The target is a DUF493 domain-containing protein from Helicobacter, possibly one domain of a longer chain. The site combines strand residues (Q15, S40, V41, I42, Q59, T60, L61), loop residues (P13, E37, H38, P39, Q63) and helical residues (E33, E34, R70).

Target sequence: MQTLEGKPQIDYPTQWEYRLIGSQREALLALIEEVIEHPSVIKDGQQSSGGKFVSVIVQTLVQDEAERDRIFMRFKQSSVVNLVL

Starting antibody Fv: VH: QVQLVQSGGEVKKPGASVKVSCKASGYTSTNLGISWVRQAPGQGLEWMGWINLNSGRTNYEQKFQGRVTMTTDTSTGTAYMELRSLTSDDTAVYYCARFVHFTPYENESRQEAVWGQGTTVTVSS VL: DIQLTQSPDSLAVSLGERATINCKSSQSLLFFGSDKNYLAWYQQKPGQPPKLLIYWASTRASGVPDRFSGSGSGTDFTLTISSLQAEDVAVYYCQQDFTRPTTFGGGTKVDIK

Folding the sequences together gives this model.
Amino acid sequence: MQTLEGKPQIDYPTQWEYRLIGSQREALLALIEEVIEHPSVIKDGQQSSGGKFVSVIVQTLVQDEAERDRIFMRFKQSSVVNLVL
Amino acid sequence: QVQLVQSGGEVKKPGASVKVSCKASGYTSTNLGISWVRQAPGQGLEWMGWINLNSGRTNYEQKFQGRVTMTTDTSTGTAYMELRSLTSDDTAVYYCARFVHFTPYENESRQEAVWGQGTTVTVSS
Amino acid sequence: DIQLTQSPDSLAVSLGERATINCKSSQSLLFFGSDKNYLAWYQQKPGQPPKLLIYWASTRASGVPDRFSGSGSGTDFTLTISSLQAEDVAVYYCQQDFTRPTTFGGGTKVDIK
Repeated sequence: MQTLEGKPQIDYPTQWEYRLIGSQREALLALIEEVIEHPSVIKDGQQSSGGKFVSVIVQTLVQDEAERDRIFMRFKQSSVVNLVL
Repeated sequence: QVQLVQSGGEVKKPGASVKVSCKASGYTSTNLGISWVRQAPGQGLEWMGWINLNSGRTNYEQKFQGRVTMTTDTSTGTAYMELRSLTSDDTAVYYCARFVHFTPYENESRQEAVWGQGTTVTVSS
Repeated sequence: DIQLTQSPDSLAVSLGERATINCKSSQSLLFFGSDKNYLAWYQQKPGQPPKLLIYWASTRASGVPDRFSGSGSGTDFTLTISSLQAEDVAVYYCQQDFTRPTTFGGGTKVDIK
């Protein structure tokens, strides 16, 4: 969540978390390996009602805001991701 | 468990190209990244690049950009590395390998690397 | 890129004695999210691919004898062979897989004195 003053103050490098929501778990894992270049911790999230969507949570090191945002955009732009948080 | 089996050794002339294959087996269609690493006689290990078997995306070491092409055949689970414009300095054993550095948050799993048997490429005039 | 410096370049050790190999990284290999150091040790004998001995700096791979141990954190790491056997004659490499490109140390040749 953004602060009331705009951008939050974050000291880098830091750990950042992404939640990827899509229909195919293996495709999400493949995307993470493709996009993430630093160590990560990965865990499964919950499936949506009806089983149409799954989520995968990835926590990784980000070196600066530019890298953090590049990772987000690469996840967001992928056809295997319905939503990135 | 994953096994990596490589194509046989080759002898090439300077200026030629070589294409080495690496077949991955024993996986259940999970994500696989394959690295290529070479070792010249009596020398250390040199990472050349990486390819994702599912997407075909690549990352090449800068030294090899322009001379190397890595590809995949997803139907057979096979990765390929082609090195062009060979010189005697390219004489080496070429390995494919899988390095995995994901760590499950709830449970730690072993992250054991897997290496192919190596492919000897000899470049002689 | 992360540079790994191994020392010594070679060493000779009497059978049954301790062998110690050092690896120094140009950057920390510790990821606080996992509390792991992404440093591995390999053994390589002539004509063979490298064999994984240790990962996460101190975890022995499957089937590796307990005379092999890894220690260290951050930038300074050590491989120890507590009682050298004849079959341990090989070249040993450290590897970081903290970030791409993965990189290797220059190797340490271990011989019997």

Binder residues carry H: or L: for the heavy or light chain and are numbered sequentially along each; unprefixed residues belong to the target. Every structure and binding outcome here is computed, not measured.

## Step 1: CDR-L1

Q: L:G33 only grazes Q15 and V41. How does L:G33P compare with the starting design?

A: It outperforms it in predicted affinity and is carried forward. Proline packs against Q15, V41 and Q59, and the pose shifts, moving the salt bridge of H:R57 from E34 to E37. The ring probably helps by adding contact surface and stiffening the loop.

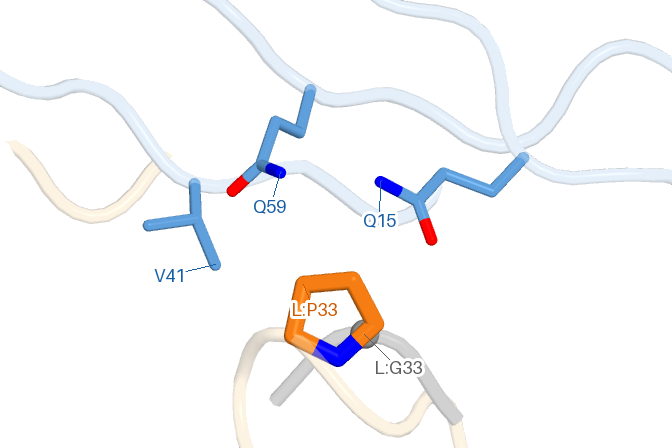
L:G33P beside Q15, V41 and Q59, with the old side chain gray, the new one orange and target residues blue. Here and below, any dashes link polar atoms that lie close in one sampled model; some don't hold up in repeat predictions, and the text doesn't count them.

## Step 2: Three polar replacements

Q: H:H101 hydrogen-bonds to the E37 backbone, L:F31 packs against P39, S40, T60 and L61, and L:T99 against P13 and Q63. Is H:H101N + L:F31H + L:T99H tolerated?

A: No, predicted affinity falls sharply, and no reliable pose emerges. Histidine may be too polar for the phenylalanine's patch, but three simultaneous replacements leave the cause open.

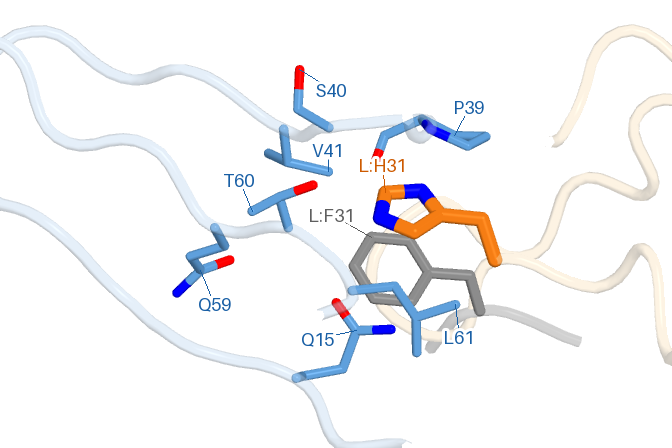
L:F31H with Q15, P39, S40, V41, Q59, T60 and L61.

## Step 3: CDR-L3

Q: L:R100 forms a salt bridge with E37, rests against H38 and bonds through its backbone to Q63. Is L:R100K likely to harm binding?

A: No, it is predicted to be about neutral, and arginine stays. Lysine keeps the Q63 bond and trades the salt bridge for a hydrogen bond to the E37 backbone, which may compensate.

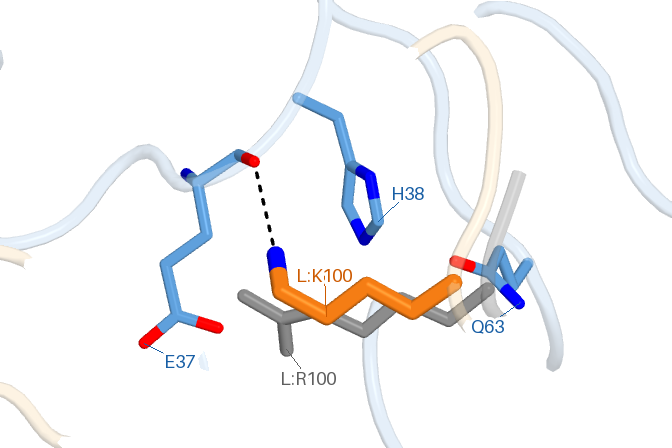
L:R100K with E37, H38 and Q63.

## Step 4: Around the strands

Q: Besides L:F31 on its patch, L:F98 packs against L61, H:T103 brushes S40 and I42, and L:S34 brushes V41. Does H:T103R + L:F31L + L:S34T + L:F98R help or hurt?

A: It hurts predicted binding badly, and the complex cannot be placed with confidence. Both aromatic rings on L61 go at once, one for a charge, which plausibly spoils a hydrophobic contact.

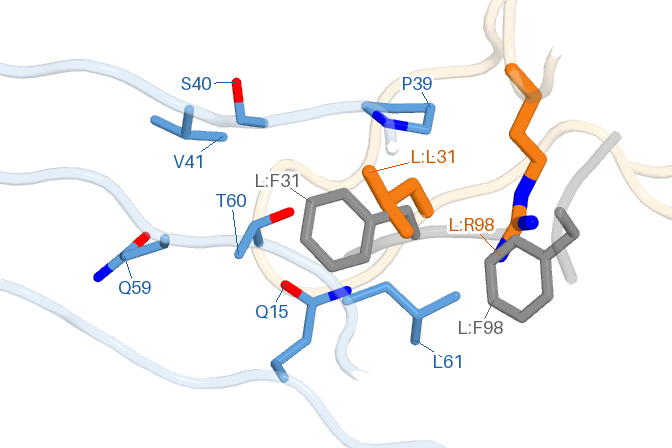
L:F31L and L:F98R with Q15, P39, S40, V41, Q59, T60 and L61.

## Step 5: Mainly heavy-chain loops

Q: H:R57 pairs with E37 and lies against the like-charged R70, while H:T103, H:P104 and L:S34 touch the S40–I42 strand lightly. Which way does binding move with H:R57Y + H:T103Q + H:P104Y + L:S34G?

A: Downward, in the prediction. H:Y57 contacts E34 and R74, H:Q103 reaches I32, E33 and I42, and H:Y104 makes backbone hydrogen bonds with S40 and I42. However, both H:R57 and L:R100 lose their salt bridges to E37, which may outweigh these additions.

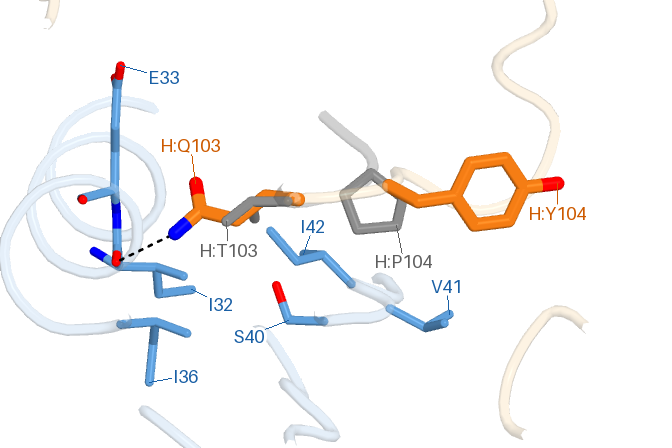
H:T103Q and H:P104Y with I32, E33, I36, S40, V41 and I42.

## Step 6: Around P39

Q: H:F102 skims H38, P39 and S40, L:P33 sits on Q15, V41 and Q59, L:Y38 on P39, and L:R100 pairs with E37. How does H:F102T + L:P33E + L:Y38M + L:R100S compare with the best design so far?

A: It falls far short in predicted affinity and has no dependable pose. Removing three rings and a positive charge probably costs both packing and attraction to this acidic site.

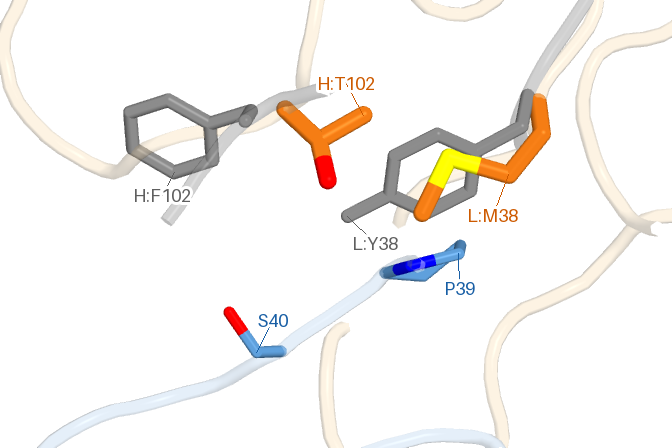
H:F102T and L:Y38M near P39 and S40, with the variant laid onto the earlier design's pose.

## Step 7: CDR-H3 and CDR-L1

Q: H:T103 lightly touches S40 and I42, H:E106 has no steady partner, and L:F31 covers P39, S40, T60 and L61. Is H:T103Y + H:E106D + L:F31L tolerated?

A: No, much of the predicted affinity is lost. The pose shifts, and H:Y103 pairs its backbone with S40 and I42, but L:L31 packs only against Q15 and L61. Leucine may cover too little of the patch, though it is not tested alone.

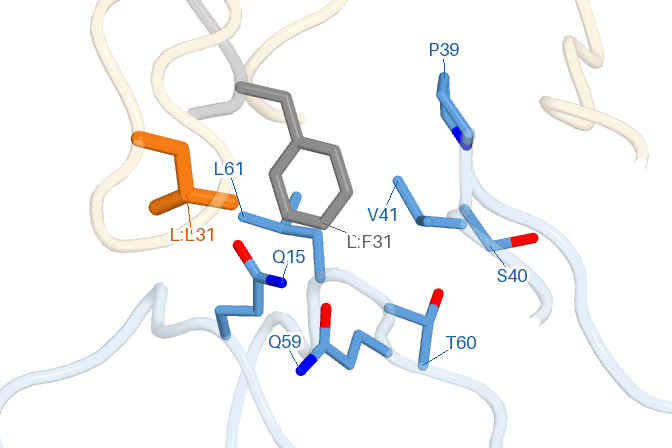
L:F31L with Q15, P39, S40, V41, Q59, T60 and L61.

## Step 8: Both CDR3 loops

Q: H:H101 bonds to the E37 backbone and H:T103 grazes S40 and I42; H:S109 and L:P101 make no lasting contact. Is H:H101K + H:T103V + H:S109D + L:P101S likely to be harmful?

A: No, modelled binding is about unchanged, and the variant is not kept. H:K101 loses the bond while H:V103 packs against I36 and I42, so losses and gains may cancel.

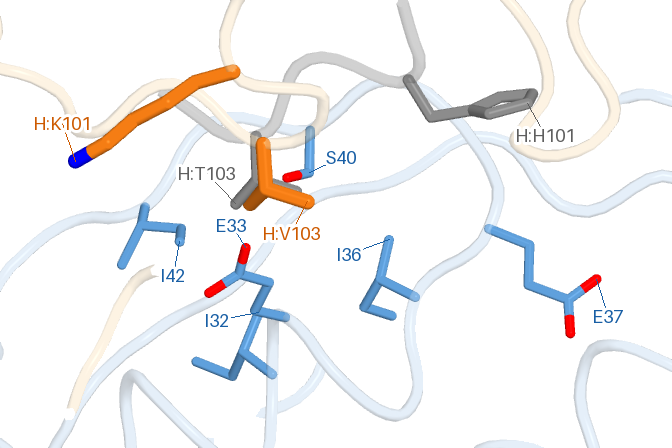
H:T103V and H:H101K with I32, E33, I36, E37, S40 and I42.

## Step 9: Isoleucine at L:31

Q: L:F31 lies across P39, S40, T60 and L61. Does L:F31I alone help or hurt?

A: It hurts predicted binding severely, leaving no trustworthy pose. This single replacement suggests that hydrophobicity is not enough: branched isoleucine presumably cannot reproduce the ring's broad, flat face.

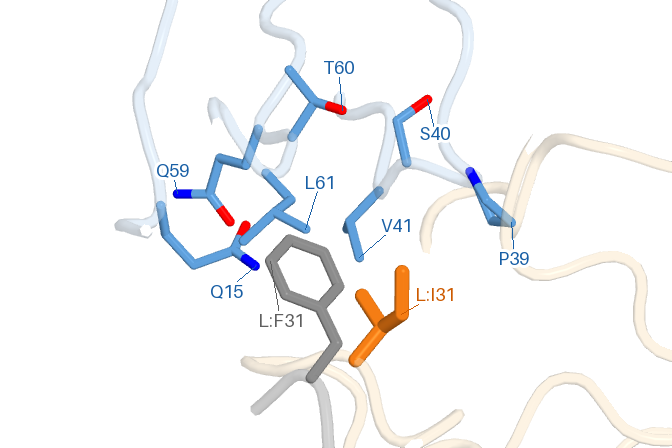
L:F31I with Q15, P39, S40, V41, Q59, T60 and L61.

## Step 10: CDR-L1 and two threonines

Q: H:T30 hydrogen-bonds to E33, H:T103 brushes S40 and I42, and L:F31 and L:P33 pack against the strands. Which way does binding move with H:T30N + H:T103S + L:F31S + L:P33K?

A: Steeply downward in the prediction, with the pose left uncertain. Polar side chains replace both light-chain rings, probably undoing their packing, although the individual effects cannot be separated here.

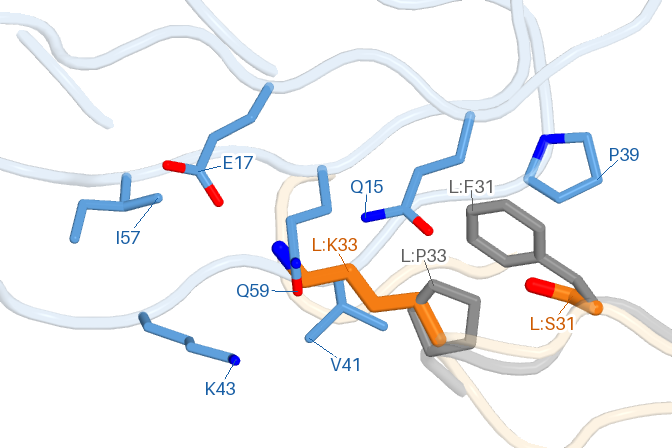
L:F31S and L:P33K near Q15, E17, P39, V41, K43, I57 and Q59, with the variant laid onto the earlier design's pose.

## Step 11: Serine at L:31

Q: With L:F31 again on P39, S40, T60 and L61, how does L:F31S alone compare with the best design so far?

A: Its predicted affinity is far lower. Serine only just reaches P39, the pose shifts, and H:R57 returns from E37 to E34. The phenylalanine therefore seems to set the position of the whole antibody.

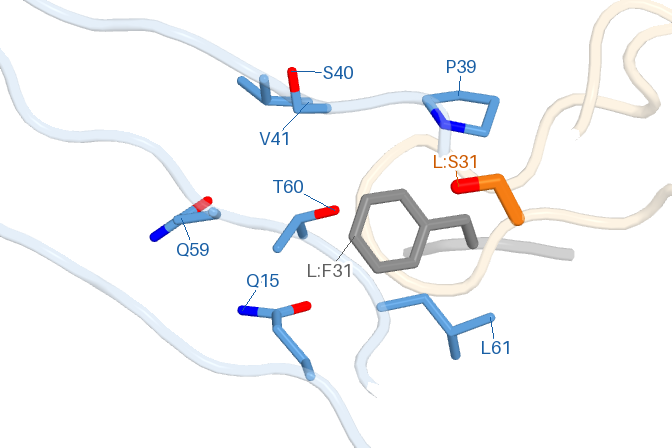
L:F31S with Q15, P39, S40, V41, Q59, T60 and L61.

## Step 12: Three loops

Q: H:F102 only skims H38, P39 and S40, while H:S29, H:L32 and L:L30 have no steady target contact. Is H:S29T + H:L32S + H:F102P + L:L30F tolerated?

A: Yes, predicted affinity even improves, and all four are carried forward. H:P102 packs against E37 and H38 and makes a backbone hydrogen bond with S40. H:N52 gains a bond to the E34 backbone, and H:H101 one to E33. Proline may shape the loop to fit, but the other three could contribute indirectly.

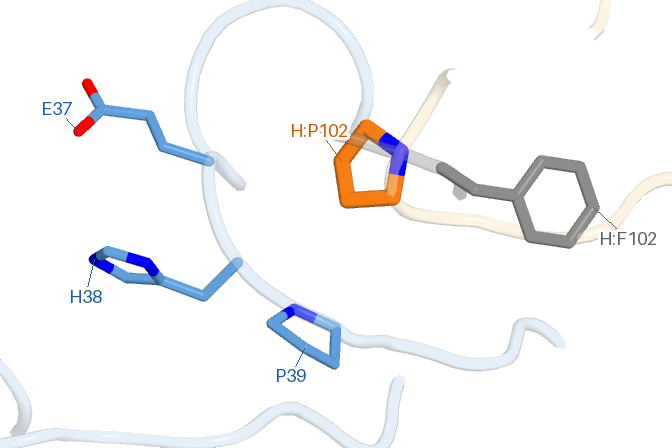
H:F102P with E37, H38 and P39.

## Step 13: CDR-H3

Q: H:P104 makes only faint contact with S40. Is H:P104I likely to be harmful?

A: Yes, it is predicted to weaken binding. Isoleucine supplies the backbone NH that proline lacks and pairs with S40 and I42, but H:W50 leaves E37 and H:N52 loses its bond to E34. As with tyrosine here in step 5, strand pairing seems to come at the expense of contacts elsewhere.

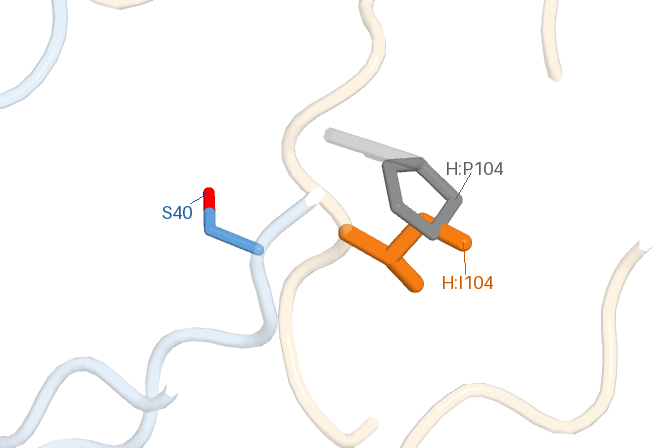
H:P104I beside S40.

## Step 14: Prolines and H:57

Q: H:R57 pairs with E37, H:P102 engages E37, H38 and S40, L:P33 packs against Q15, V41 and Q59, and L:F32 has no steady contact. Does H:R57Y + H:P102F + L:F32P + L:P33G help or hurt?

A: It hurts, by prediction. The pose shifts: H:Y57 lies on E34, H:F102 on E33 and I42, and L:P32 and L:G33 only graze the target. Undoing both acquired prolines and losing the salt bridge are plausible causes.

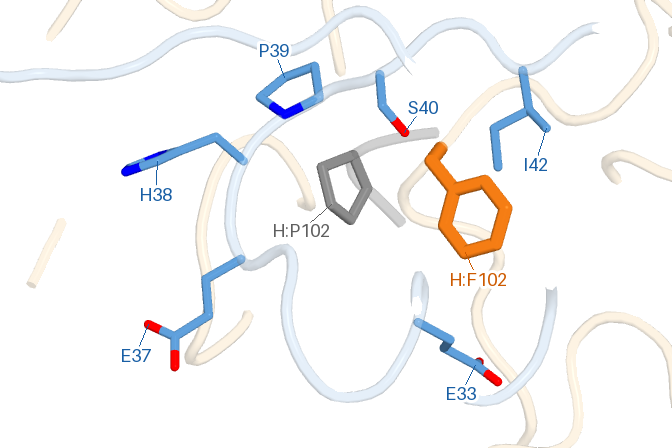
H:P102F with E33, E37, H38, P39, S40 and I42.

## Step 15: CDR-H2 and CDR-H3

Q: H:Y105 packs against I42, while H:L53 and H:R110 have no steady partners. Which way does binding move with H:L53R + H:Y105L + H:R110K?

A: Upward in the prediction, and all three are kept. None of the new residues steadily touches the target. H:R57 now packs against E37 and is no longer close to the like-charged R74, but the contacts do not clearly explain the gain.

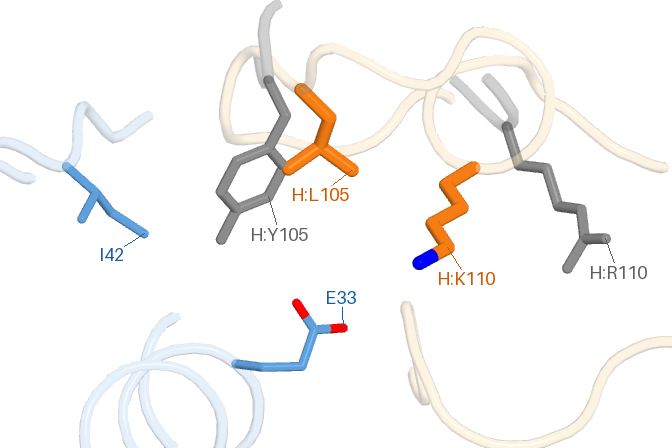
H:Y105L and H:R110K with E33 and I42.

## What the target wants

The best design overall comes from step 15 and includes the replacements of steps 1 and 12. It has a confidently modelled interface and is predicted to bind far better than the start.

Final sequence: VH: QVQLVQSGGEVKKPGASVKVSCKASGYTTTNSGISWVRQAPGQGLEWMGWINRNSGRTNYEQKFQGRVTMTTDTSTGTAYMELRSLTSDDTAVYYCARFVHPTPLENESKQEAVWGQGTTVTVSS VL: DIQLTQSPDSLAVSLGERATINCKSSQSLFFFPSDKNYLAWYQQKPGQPPKLLIYWASTRASGVPDRFSGSGSGTDFTLTISSLQAEDVAVYYCQQDFTRPTTFGGGTKVDIK

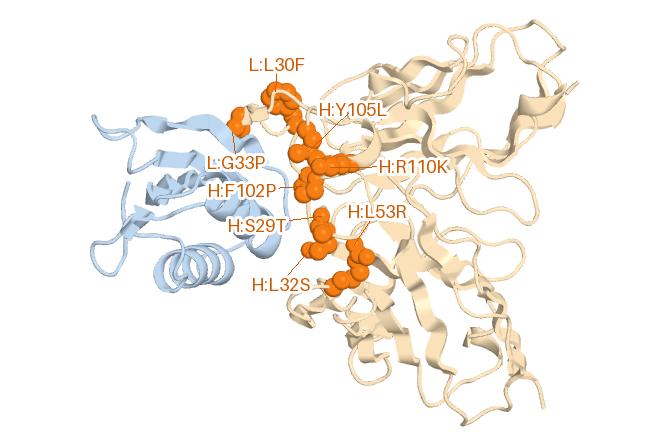
The final complex, with the target pale blue, the binder pale orange and side chains that differ from the start as orange spheres.

The predictions favor phenylalanine at L:31, spread over Q15, P39, S40, T60 and L61, and proline at L:33 against Q15 and Q59. L:Y38 on P39 and L:F98 on L61 complete this ring-rich surface, though neither is tested alone.

On the acidic side, they favor positive residues near E37: arginine at H:57, and arginine or lysine at L:100. H:W50 adds packing, while H:N52, H:N54 and H:H101 hydrogen-bond to E34 or E33. In CDR-H3, the favored arrangement has proline at H:102 against E37 and H38, and proline retained at H:104.

Above all, the predictions argue against replacing L:F31, since every variant that does so fares far worse. They also discourage gaining backbone pairing along S40–I42 at the cost of the contacts around E37.